The target was the phosphomevalonate dehydratase small subunit-like domain-containing protein from the Bacteroidota/Chlorobiota group.

Target sequence: MKNFNVRKIVRGNVSGEAVVLPGSFSFLGDVDMNTSEIISADSPEKGNFIKDKILIYKDTKGSSGGMVVLMTMAKKGIAPKAIATVKPVDYNLAEGAILTKVPFVCEPDGDILNEIKTGDFVYFNSDEGIISVD

Starting minibinder: MSNLEQLKEMLELFKNSKPEDIKEVKKHFKDGNISLEEYKLFIKERPKGYEEFKKYVELVEKEGEKGVDFFLTN

Modelled complex:
């Protein structure tokens, strides 16, 4: 089991299938907020769904819409189960995660984008600031 | 509901940020989850985020889905 120490933004303990995006991601524009489908043409995960997934990516691109898209998806029951980003927190997205209680961490102490693969089962322990993969 | 109508509802949600919404951010600060400097950035960036989202919705209204790609690359 591989562990990553992370910075806690929104606490919660969940586990589930990872969706890993190697670069920047925007809730506004890269996902269909009505289905949770990744729709951006140059995404390696185009066609996958982020509903109930442990969503892991580098940073949030663009500064607008993250809060309201996440709130809208949560209201529809299609939000990610948890979010982890490599780069420091995007405050618009963090506000959305706080309001919807979606577990959210950032700044892992390892190369999480290369060591976790889409489809891996991930243990997300934001209460202790740890992400684990087997 | 149409995509544009959904975006307009989201814009109203963003515009009408409730004091209790800010209260939840304050609670995270008080609990030590975010620093004072991060909390100040939350408050400072909120109006900017609203204006950017408003521009996005206006562009979608004017240009349809073609405007989505152009806005997101600005």
């Amino acid at each position: 089991m591989k562990n990553f120490n992370v910075r806690k933004i929104v606490r919660g303990n969940v586990s589930g299938e990872a969706v890993v995006l190697p670069g920047s991601f925007s809730f506004l524009g890269d996902v269909d907020m009505n289905t949770s489908e990744i729709i951006s043409a140059d995404s390696p995960e185009k066609g996958n769904f982020i509903k109930d997934k442990i969503l892991i990516y580098k940073d949030t691109k663009g500064s607008s819409g993250g809060m309201v898209v996440l709130m809208t998806m949560a209201k529809k029951g299609i939000a990610p189960k948890a979010i982890a980003t490599v780069k420091p927190v995007d405050y618009n997205l963090a506000e959305g995660a706080i309001l919807t209680k979606v577990p959210f961490v950032c700044e892992p102490d390892g190369d999480i984008l290369n060591e976790i693969k889409t489809g891996d089962f991930v243990y997300f322990n934001s209460d202790e600031g740890i992400i684990s993969v087997d | 509901m149409s995509n544009l109508e959904q975006l307009k509802e989201m814009l109203e949600l963003f515009k009408n940020s409730k004091p209790e919404d800010i209260k939840e951010v304050k609670k995270h600060f008080k609990d030590g989850n975010i620093s004072l400097e991060e909390y100040k950035l939350f408050i400072k960036e909120r109006p900017k985020g609203y204006e950017e989202f408003k521009k996005y919705v206006e562009l979608v209204e004017k240009e349809g889905e073609k405007g989505v790609d152009f806005f997101l690359t600005n």

All structures and changes in binding described here were computed, and none was checked by measurement.

Round 1 tested V25W with E52T, and the predicted affinity was essentially unaltered. The binder's Val25, in helix 1, had only grazed the target's Glu95 and Ile98, whereas tryptophan rested against both. In helix 2, Thr52 likewise made fuller contact with the target's Ser64, but the binder's Leu72 lost touch with the target's Leu28. The added packing brought no net gain, and the starting design remained the running best.

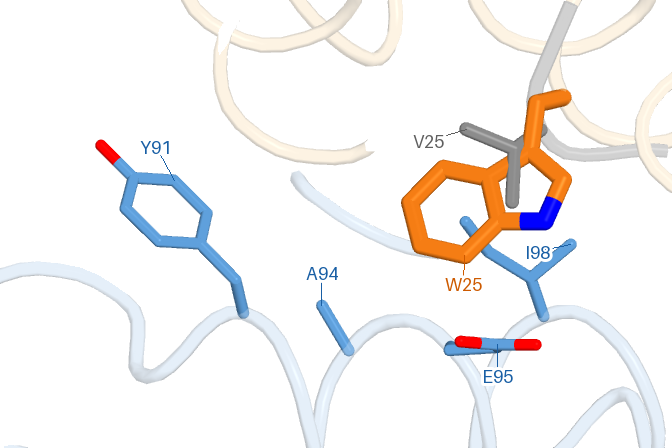
V25W, with the old side chain in gray, the new one in orange and the target's Tyr91, Ala94, Glu95 and Ile98 in blue. Only one of the repeated predictions is pictured each time, with dashes for its possible hydrogen bonds; a bond that most other predictions lack is treated as absent in the text.

Round 2 made one edit, R46Y, and the predicted outcome was a decline in binding. Arg46, in binder helix 2, had lain against the target's Glu95 and formed a salt bridge with it. The variant could not be placed reliably on the target. Tyrosine has no positive charge to pair with that glutamate, a plausible reason for the decline, and the edit was dropped.

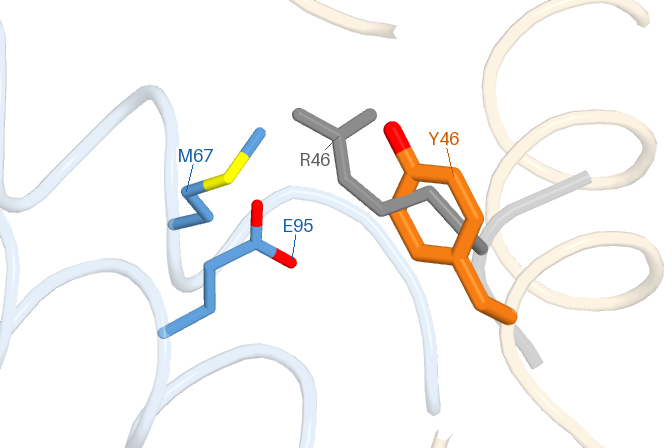
R46Y near the target's Met67 and Glu95, with the variant overlaid on the earlier design's pose.

In round 3, the complex bearing L72V was predicted to be about as tight as with the running best. Leu72, near the end of binder helix 2, had touched Leu28 and Gly29 in a target loop, and the shorter valine reached only Gly29. That lost contact seemed to matter little. The edit was not retained.

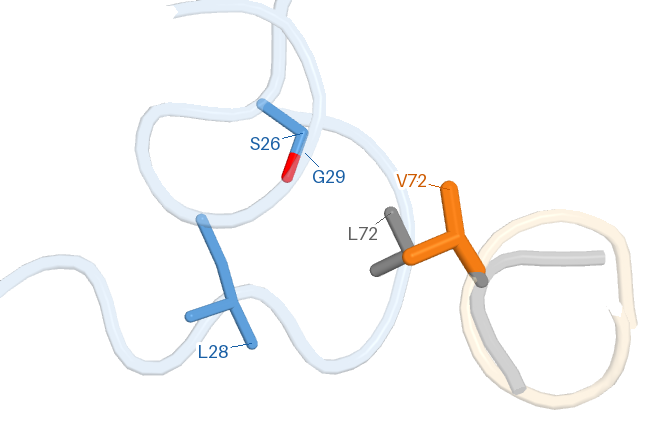
L72V beside the target's Ser26, Leu28 and Gly29.

In round 4's variant, F14E with Y56W, predicted recognition of the target was poorer than in the running best. The binder's Phe14 had covered Met67 and Val68 on a target helix, and its Tyr56 had met the target's Leu28. The variant's position was uncertain. A carboxylate would suit that hydrophobic patch badly, but the bulkier tryptophan may also have contributed. Both edits were discarded.

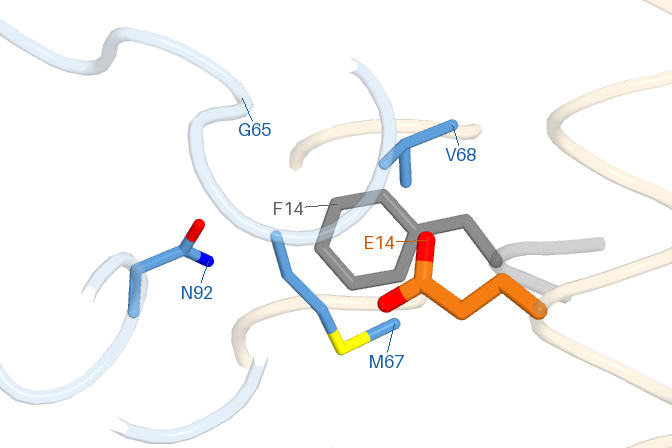
F14E with the target's Gly65, Met67, Val68 and Asn92.

Round 5's variant, D21F with L72V, was predicted to bind far more avidly than the running best. In binder helix 1, Asp21 had touched the target's Leu99, while Phe21 spanned Leu99 and Glu95, and the neighboring Glu20 also reached Leu99. Val72 kept Leu28 but lost Gly29. Since L72V alone had been neutral, the likelier cause was D21F, which replaced a charge beside a leucine with a broad nonpolar ring. Both edits entered the running best.

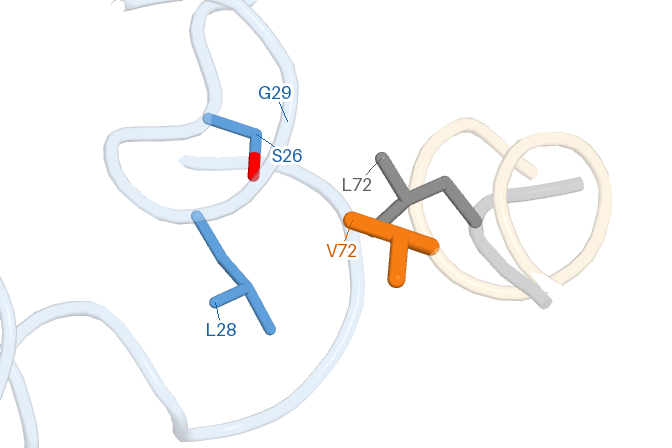
L72V next to the target's Ser26, Leu28 and Gly29.

Predicted affinity for M10L, in round 6, was improved. Met10, in binder helix 1, had contacted the target's Met33, Val68 and Val69, and leucine kept Met33 and Val68. Elsewhere, the binder's Leu13 reached Val68, Phe14 reached Ser64, and Glu45 gained a backbone hydrogen bond to Asn92, although Gln6 lost its hydrogen bond to Asn34. The shorter, branched side chain may have let the binder settle more closely. M10L was carried forward.

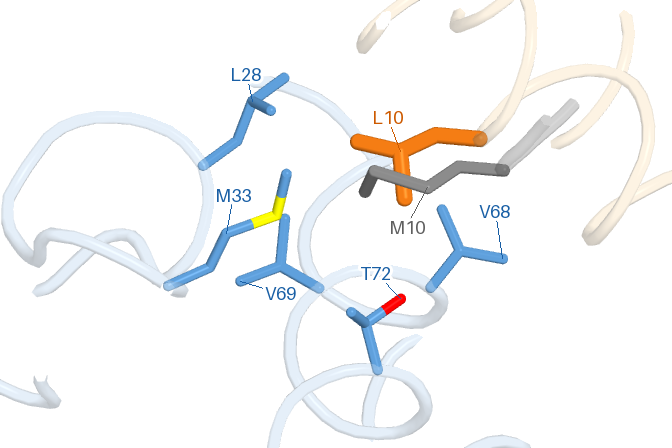
M10L among the target's Leu28, Met33, Val68, Val69 and Thr72.

Round 7 combined Q6E and E45D, and the predicted result was a steep decline in binding. The binder's Gln6 had rested on the target's Met33. Its Glu45, in helix 2, had lain against the target's Tyr91 and made the backbone hydrogen bond to Asn92. No dependable arrangement emerged for the variant, and this round alone could not separate the edits. Neither was kept.

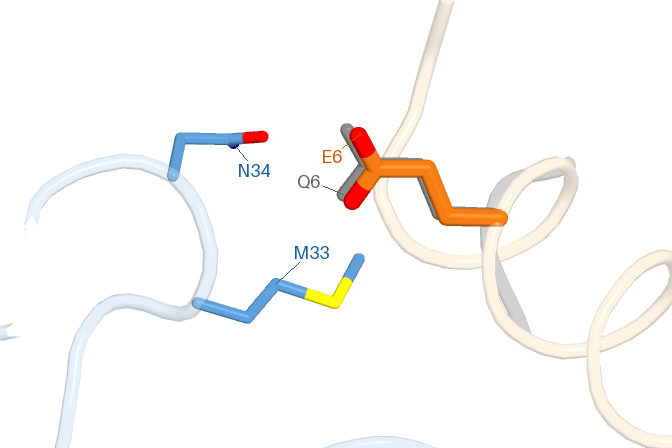
Q6E near the target's Met33 and Asn34, with the variant superimposed on the earlier design's pose.

In round 8, the complex bearing Q6E and T73N was likely no different in predicted strength from that of the running best. Glu6 met the target's Met33 as glutamine had, and binder position 73 had no lasting contact before or after. The binder's Phe53 lost contact with the target's Leu28. The apparent tolerance of Q6E pointed to E45D as the problem in round 7. The running best stood.

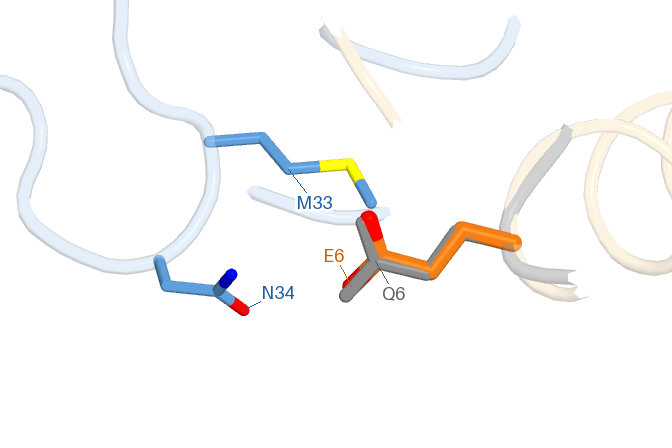
Q6E alongside the target's Met33 and Asn34.

With E38D and R46Y in round 9, modelled recognition of the target was much poorer. The binder's Asp38 preserved the salt bridge to Arg7 on a target strand. Tyr46 lay against the target's Met67 and Glu95, but the salt bridge to Glu95 was gone, as was the Glu45 hydrogen bond to Asn92. A new salt bridge from the binder's Glu24 to Lys101 and a backbone hydrogen bond from Phe53 to Ser64 did not compensate. R46Y was the stronger suspect, given round 2, and both edits were dropped.

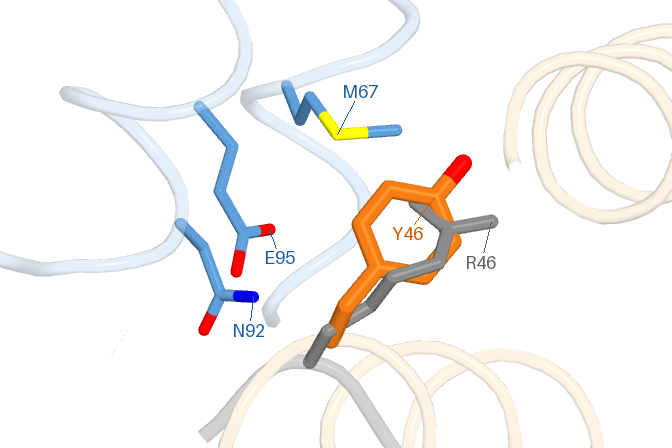
R46Y with the target's Met67, Asn92 and Glu95.

The Q6E and R46Y variant of round 10 was expected to bind much less avidly than the running best. Glu6 added a hydrogen bond to the target's Asn34, and Tyr46 touched Met67 and Glu95, with a backbone hydrogen bond to the latter. Round 9's shifts recurred, while the binder's Phe71 gained Ser63 and Phe14 lost Ser64. Neutral contacts again appeared unable to replace the charge pair with Glu95. The variant was set aside.

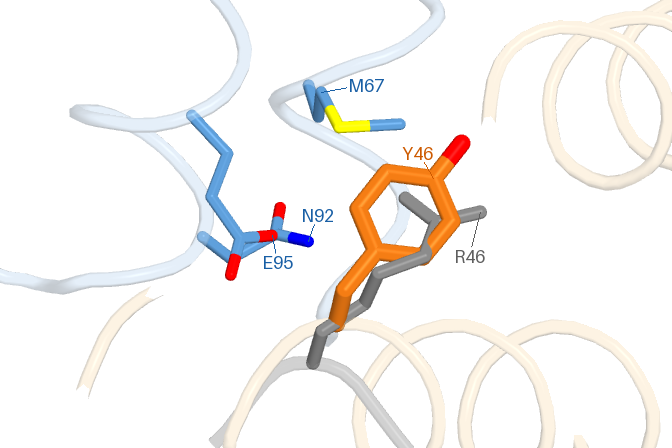
R46Y beside the target's Met67, Asn92 and Glu95.

For L36K with E45D, in round 11, predicted affinity was severely compromised. Binder position 36 had no persistent target contact as either leucine or lysine. Asp45 still touched the target's Tyr91, but the backbone hydrogen bond to Asn92 disappeared. Aspartate is one methylene shorter than glutamate and less favorable in helices, so it may have disturbed the local fit. Neither edit was adopted.

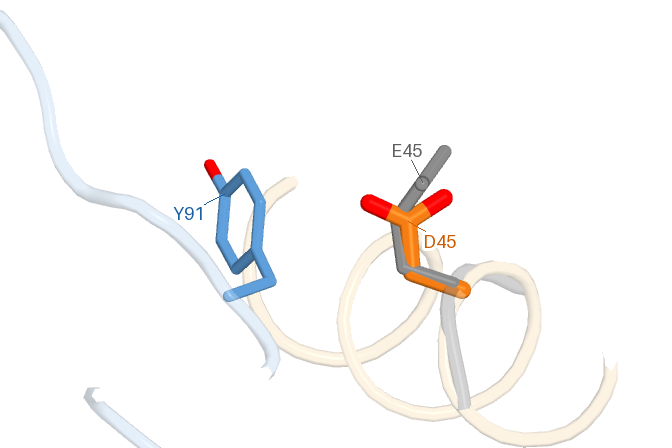
E45D next to the target's Tyr91.

Round 12 introduced F29Y, and the predicted outcome was no appreciable change in binding. Neither ring at this position in binder helix 1 engaged the target consistently, so the added hydroxyl apparently had nothing to contribute there. Phe29 stayed.

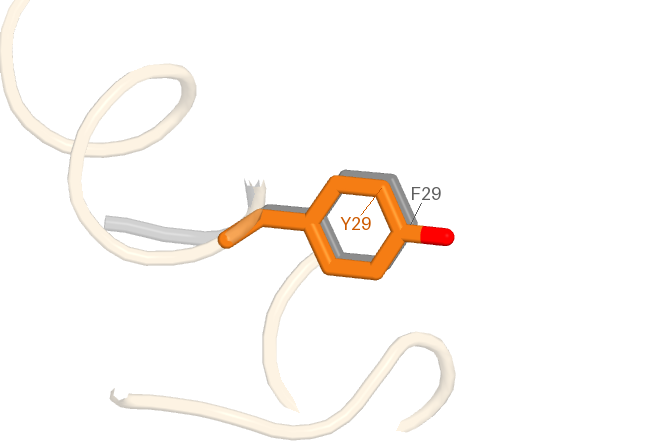
F29Y, with no target residue near enough to be drawn.

In round 13, the complex bearing F21N was predicted to be far looser than with the running best. The binder's Phe21 had covered the target's Glu95 and Leu99, and with asparagine no reliable pose was found. Small polar residues had now fared badly here both with and without a charge, suggesting that the ring's nonpolar surface underlay the gain in round 5. Phe21 was kept.

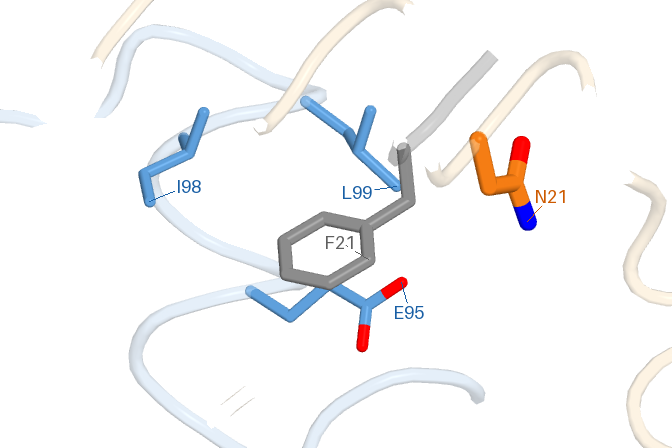
F21N with the target's Glu95, Ile98 and Leu99.

In round 14's variant, E45D alone, predicted recognition was far poorer than in the running best. Glu45 had engaged the target's Tyr91 and Asn92, whereas the variant's placement was uncertain. This edit was therefore sufficient to account for the declines in rounds 7 and 11. With charge unchanged, side-chain length or helix preference was the probable cause. Glu45 remained.

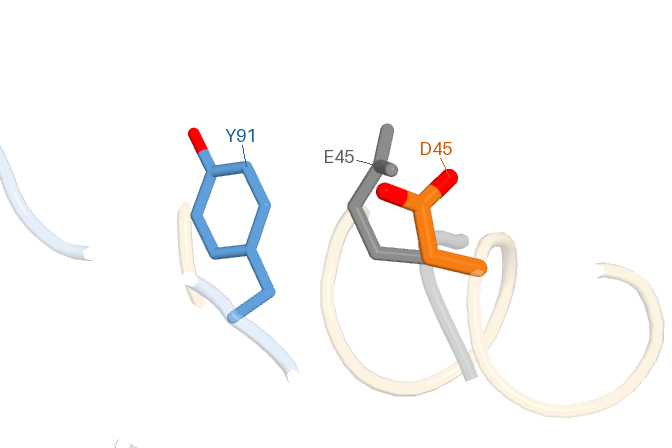
E45D beside the target's Tyr91.

Round 15's variant, F42L with R46Y, was expected to bind less avidly than the running best. Phe42, in binder helix 2, had bridged the target's Tyr91, Ala94 and Ile98, while the smaller leucine reached only Tyr91. Tyr46 again lay on Met67 and Glu95 without the salt bridge, and the Glu45 hydrogen bond to Asn92 was lost. The decline was milder than in the other R46Y pairs, so F42L could not be shown to have done harm. Both edits were discarded.

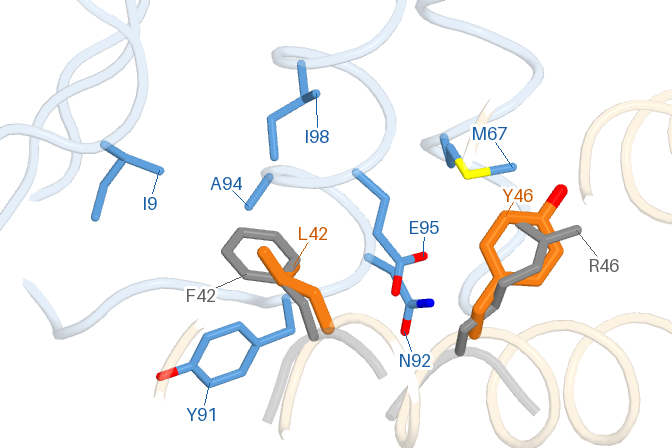
F42L and R46Y with the target's Ile9, Met67, Tyr91, Asn92, Ala94, Glu95 and Ile98.

Predicted affinity for L41M with L59D, in round 16, was improved. In binder helix 2, Met41 lay on the target's Tyr91 as leucine had, and position 59 had no regular target contact in either form. Flexible methionine can fit well against an aromatic ring, but the contacts did not explain the gain, and neither edit was tested alone. Both joined the running best.

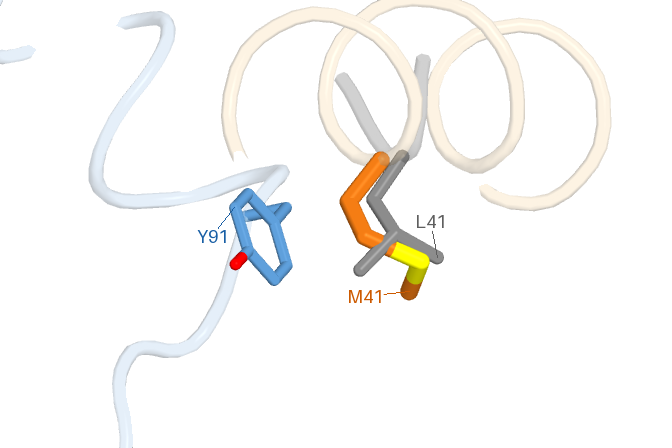
L41M against the target's Tyr91.

Round 17 paired S2T with E45D, and the predicted outcome was a large decline in binding. Ser2, in the binder's N-terminal loop, had made no lasting target contact, while Glu45 had still engaged the target's Tyr91 and Asn92. The variant could not be positioned with confidence, as had happened with E45D alone, and it was not kept.

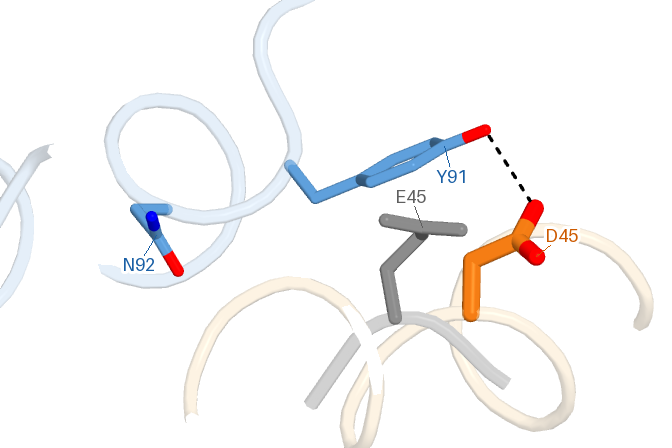
E45D near the target's Tyr91 and Asn92.

The best design overall came from round 16 and carried M10L, D21F, L41M, L59D and L72V. It was predicted to bind far better than the starting design, with a confidently modelled interface.

Final sequence: MSNLEQLKELLELFKNSKPEFIKEVKKHFKDGNISLEEYKMFIKERPKGYEEFKKYVEDVEKEGEKGVDFFVTN

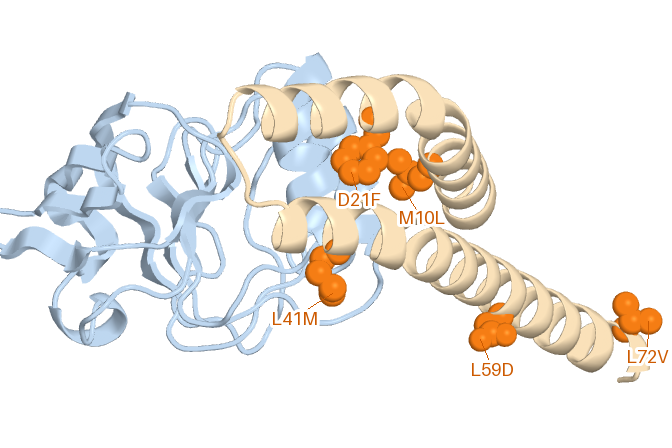
The whole final complex, with the target in pale blue, the binder in pale orange and side chains that differ from the start as orange spheres.

The predictions favored nonpolar cover over two helical patches of the target. On the patch running from Tyr91 to Leu99, the clearest preference was for phenylalanine at binder position 21, against Glu95 and Leu99. The binder's His28, Met41 and Phe42 completed that cover, although their separate contributions were not established. On the patch around Met67, Val68 and Met71 and the nearby Leu28 and Met33, the binder used Leu10, Leu13, Phe14, Phe53 and Tyr56, with leucine preferred to methionine at position 10.

Among polar residues, the predictions favored arginine at binder position 46, paired with the target's Glu95, and glutamate at 45, against Tyr91 and Asn92. An acid at 38 paired with the target's Arg7, while positions 6, 29, 72 and 73 appeared tolerant of the edits tried. The choices to avoid were tyrosine at 46, aspartate at 45, a small polar residue at 21 and, less certainly, a charge at 14. Extra contacts elsewhere did not restore predicted binding once the Arg46 salt bridge was lost.